# Designing a minibinder for the FliS chaperone

The starting design is a 93-residue helical minibinder that rests its first and third helices against FliS, a bacterial flagellar secretion chaperone. All structures and binding outcomes here are computed, not measured.

Target sequence: MMAATNHKQFDAYKNTEISTANQGKLIIMLYDGAIRFLRLAVENMDPRSYDVVNTNIIKAQDIITELMLSLNMEEGGEIAENLFNIYAYLKKRLLEANIAKDVATVDEVLKLLGDLRSAWEEVSQKEAGRPQAAATELRSQGASFSIQG

Starting design: SDLLDELDEMIERVVEKIEEAKKEDNEEKKKEIVKELEEILKEARELLEEVEEYIDEDDDDDDDEEEKEELKKIKQVLRILILLIKIFIDDLQ

The binder's I11, I18, I80 and L84 cover a hydrophobic patch formed by the target's L26, M29 and L30, and binder I87 meets target F37. Around them, binder D8 hydrogen-bonds to target S19 and N22, while binder R79 and D91 form salt bridges with target E66 and R36, respectively. Every mutation below is in the binder.

## 1. Q76->V/L84->Y/D91->N

Does Q76->V/L84->Y/D91->N cost us anything in predicted binding? Yes, a great deal, so the starting design stays. Before the change, Q76 grazes target E66 and L69, L84 sits on the hydrophobic patch, and D91 pairs with target R36. Afterward, no reliable pose emerges. Tyrosine may crowd the patch and asparagine gives up a charge, but the effects cannot be separated.

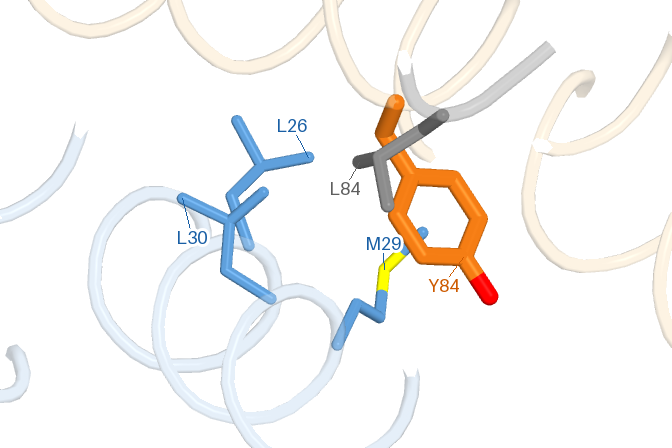
L84->Y beside target L26, M29 and L30, with the old side chain gray, the new one orange and target residues blue. In every panel, a dashed line is a polar contact in that particular model; the text counts only contacts that most of the models share.

## 2. S1->A/I11->F/E12->D

Does S1->A/I11->F/E12->D weaken predicted binding? Yes, severely, and the candidate is dropped. In the starting design, S1 makes no lasting contact, E12 skims target I18 and N22, and I11 lies against target N22 and L26. The candidate cannot be placed with confidence. A ring too bulky for position 11 is plausible, though untested alone.

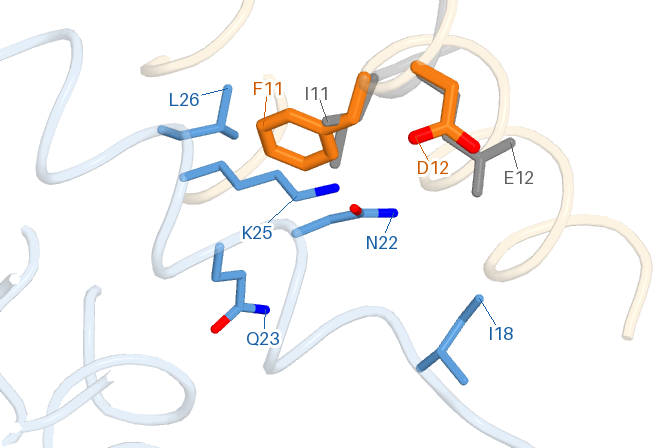
I11->F and E12->D, laid onto the earlier pose, near target I18, N22, Q23, K25 and L26.

## 3. E67->K

Does E67->K damage binding to the target? It doesn't; predicted binding is stable, and we keep the starting design. Neither side chain at this third-helix position steadily touches the target, which may be why reversing the charge matters little. The pose shifts, and binder D91 stops packing against target R36.

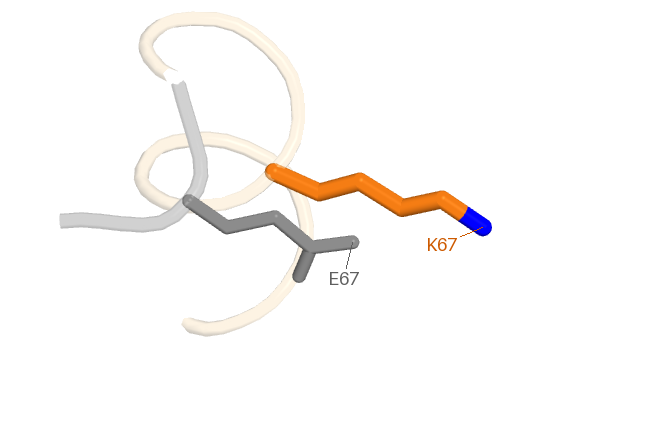
E67->K, with no target residue close enough to draw.

## 4. V15->F

Is there a binding cost to V15->F? No, predicted binding improves, making this the best design so far. Valine on the first helix hardly reaches target M29, whereas phenylalanine spreads across target N22, K25, L26 and M29. The ring probably fills space left empty beside the patch. As the pose shifts, binder L83 gains target L30, while binder D8 and D91 lose their packing against target S19 and R36.

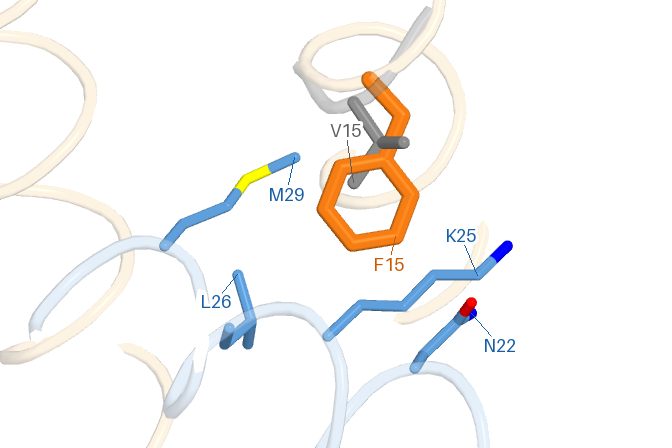
V15->F among target N22, K25, L26 and M29.

## 5. D91->F

Does D91->F weaken binding? No, predicted binding looks unaffected, and the mutation is not kept. Near the end of the third helix, the salt bridge to target R36 gives way to a ring lying against target G33, R36 and F37. Binder Q76 also loses a hydrogen bond to the backbone of target L69. The new packing may roughly repay these losses.

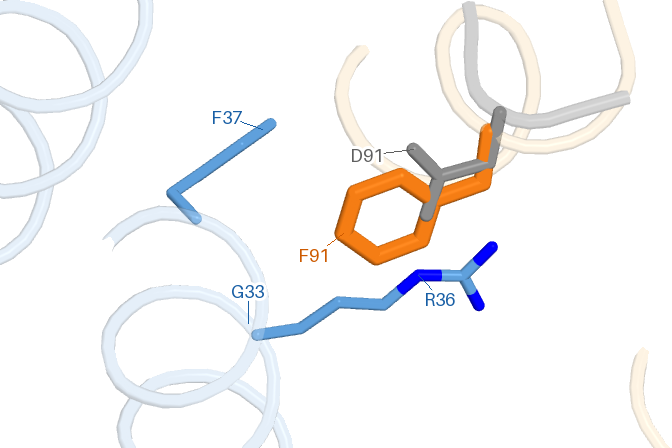
D91->F beside target G33, R36 and F37.

## 6. L84->W

Does L84->W harm the interaction? It does; predicted binding suffers badly, and leucine stays. Leucine nestles against target L26, M29 and L30, but tryptophan yields no dependable pose. Together with the tyrosine in candidate 1, this suggests that the center of the patch has no room for a large aromatic ring.

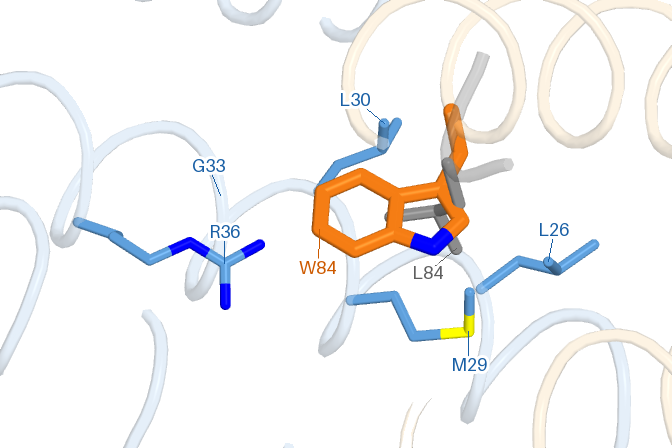
L84->W near target L26, M29, L30, G33 and R36.

## 7. L7->D/D8->F/F15->W

Do we give up any binding with L7->D/D8->F/F15->W? Yes, predicted binding falls, and all three are discarded. Position 7 loses its hydrophobic contact with target I18, while F8 covers target I18, S19 and N22. W15 keeps target K25 and M29 and reaches I28, but leaves N22 and L26.

In the shifted pose, binder E12 and K22 gain salt bridges to target K25 and D32. However, binder R79 stops packing against target E66, and binder L83 leaves target L30 and E66. The lost packing may outweigh the new charge pairs, though no single mutation can be blamed.

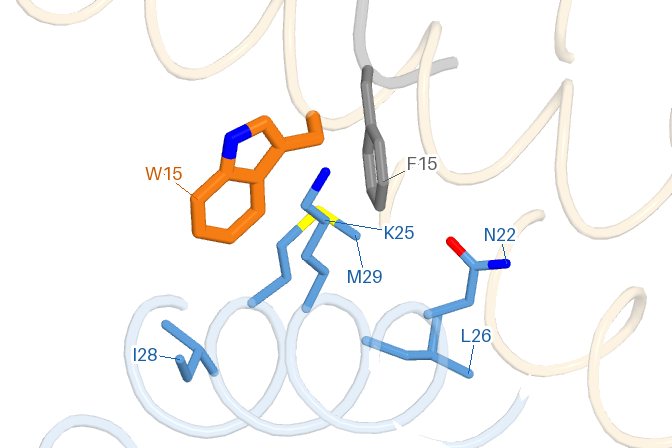
F15->W among target N22, K25, L26, I28 and M29.

## 8. D8->E

Does D8->E weaken predicted binding? No, it strengthens it, and the candidate becomes the best design so far. With F15 in place, aspartate only packs against target I18. Glutamate keeps that contact and hydrogen-bonds to target N22 and the backbone of S19, presumably because its extra carbon supplies the reach. Binder I11 also gains target I18, and binder D91 packs against target R36 again.

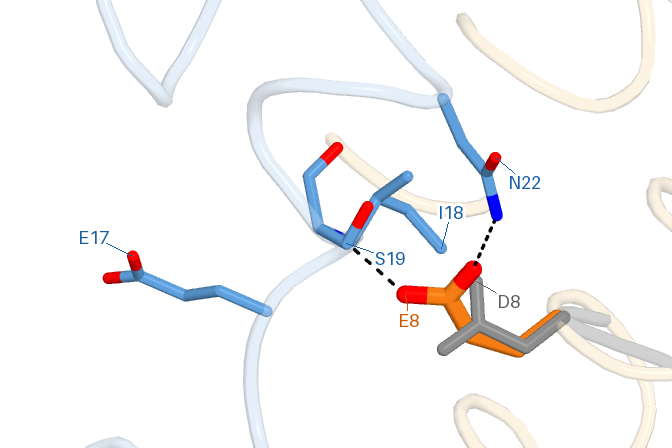
D8->E near target E17, I18, S19 and N22.

## 9. E69->V

Does E69->V damage binding? It doesn't; the prediction stays level, and the mutation is set aside. Neither residue at this third-helix position holds a contact with the target. Binder Q76 loses its contacts with target L69 and S70, apparently at little cost.

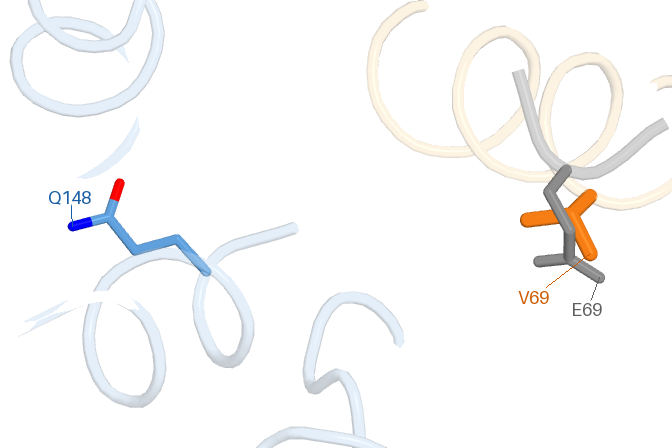
E69->V with target Q148.

## 10. E53->A

Does E53->A cost us anything? No, predicted binding holds, and the best design so far is unchanged. This second-helix position is off the interface with either side chain. Binder I11 and Q76 slip off target I18 and S70, suggesting that those contacts are marginal.

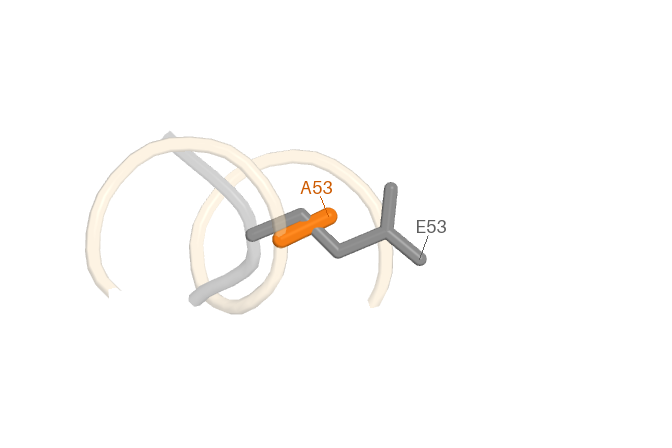
E53->A, with no target residue within drawing range.

## 11. D5->E/K73->E/R79->V

Does D5->E/K73->E/R79->V weaken predicted binding? Yes, it does, so none is carried forward. Position 5 remains out of contact. K73 only brushes target E17, whereas E73 hydrogen-bonds to target N15 and T16 but presses its negative charge against E17. V79 gives up arginine's salt bridge and most of its packing with target E66, and binder I11 loses target I18. Both the repulsion and the lost salt bridge could contribute.

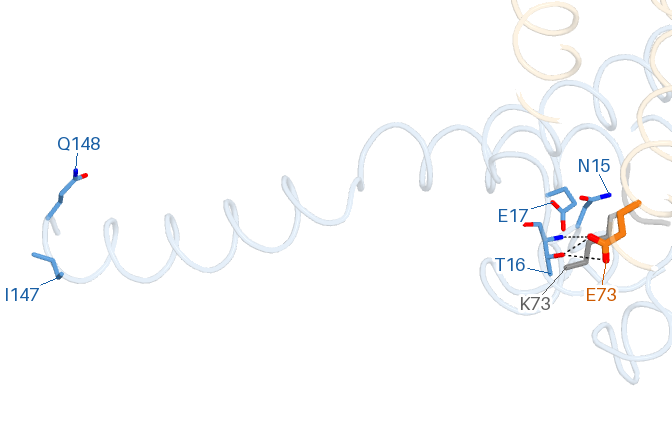
K73->E near target N15, T16, E17, I147 and Q148.

## 12. K73->H/I80->L/L83->M

Does K73->H/I80->L/L83->M hurt binding? It doesn't; predicted binding improves greatly, and this is now the best design so far. H73 trades a faint contact with target E17 for one with Q23. L80 retains target L26, L30 and E66 and adds L67 and S70. M83 retains target I63 and E66 and adds L30 and D62.

Binder K72 also forms a salt bridge with target E74, although binder E69 approaches that same negative charge. Leucine's different branching and methionine's flexible length probably fit the space between the target's helices better, but the credit belongs to the set.

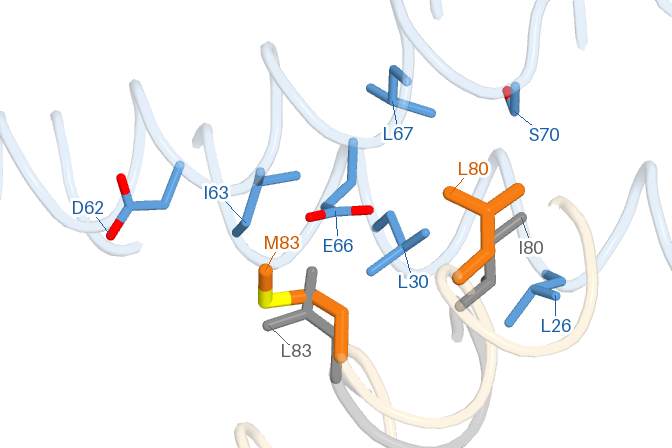
I80->L and L83->M against target L26, L30, D62, I63, E66, L67 and S70.

## 13. D91->F

On this new background, does D91->F cost us any binding? No, predicted binding holds, and aspartate stays. The ring again replaces the salt bridge to target R36 with packing against G33, R36 and F37, while binder K72 loses its pairing with target E74. The exchange again appears roughly even.

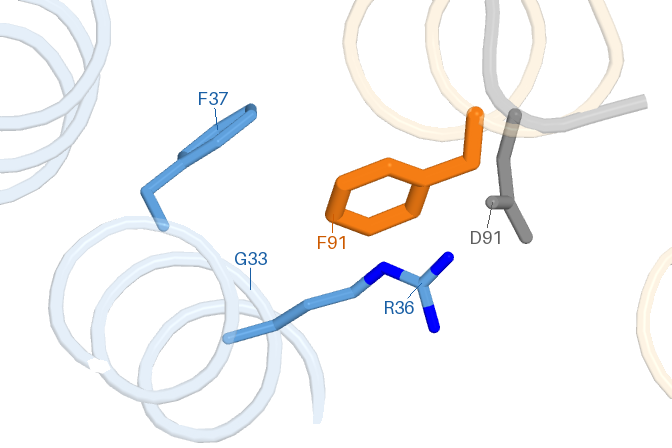
D91->F next to target G33, R36 and F37.

## 14. E57->Y

Does E57->Y weaken binding? No, the prediction barely moves, and glutamate is retained. This second-helix position makes no stable target contact before or after, so the ring presumably has nothing on FliS to cover.

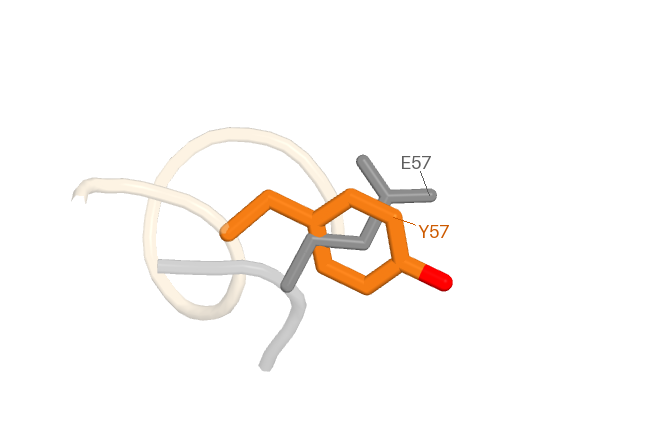
E57->Y, with no target residue near enough to show.

## 15. D2->N

Does D2->N damage binding? It doesn't; predicted binding is stable, and the mutation is left out. Neither residue at the start of the first helix engages the target consistently. Binder Q76 gains a hydrogen bond to the backbone of target L71, with no evident benefit.

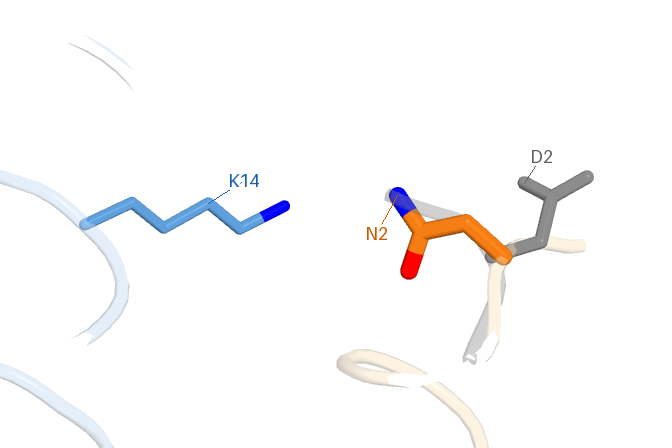
D2->N, with the old binder laid onto the new pose, near target K14.

## What the target wants

The best design overall is candidate 12, carrying D8->E/V15->F/K73->H/I80->L/L83->M. It is predicted to bind far better than the starting design, with a confidently modelled interface.

Final design: SDLLDELEEMIERVFEKIEEAKKEDNEEKKKEIVKELEEILKEARELLEEVEEYIDEDDDDDDDEEEKEELKHIKQVLRLLIMLIKIFIDDLQ

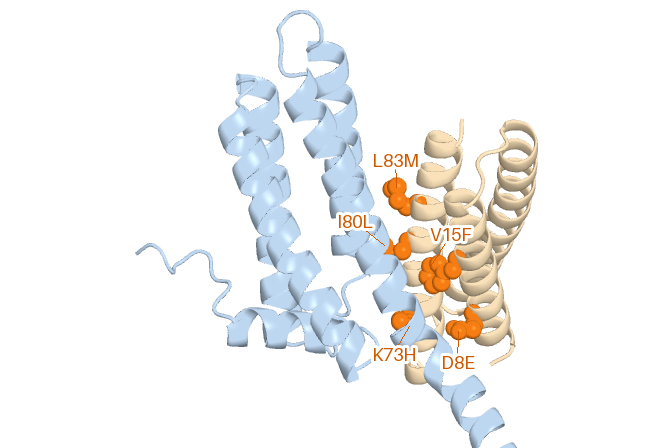
The final complex, with the target pale blue, the binder pale orange and side chains that differ from the start as orange spheres.

The predictions favor close hydrophobic packing over target L26, M29, L30 and I63. On the binder, that means phenylalanine at 15, leucine at 84, and leucine at 80 with methionine at 83, a pair tested only alongside H73. Isoleucines at 11, 18 and 87 complete the surface.

At the rim, they favor glutamate at binder position 8, long enough to reach target N22. Binder R79 pairs with target E66, K72 with target E74, and D90 with target K59. Binder position 91 accepts either aspartate or phenylalanine against target R36.

The clearest thing to avoid is a large aromatic ring at binder position 84. Phenylalanine at 11, tryptophan at 15, a charge at 7, glutamate at 73 and valine at 79 also warrant caution, though each was tried only in combination. Mutations away from the interface leave predicted binding about where it is.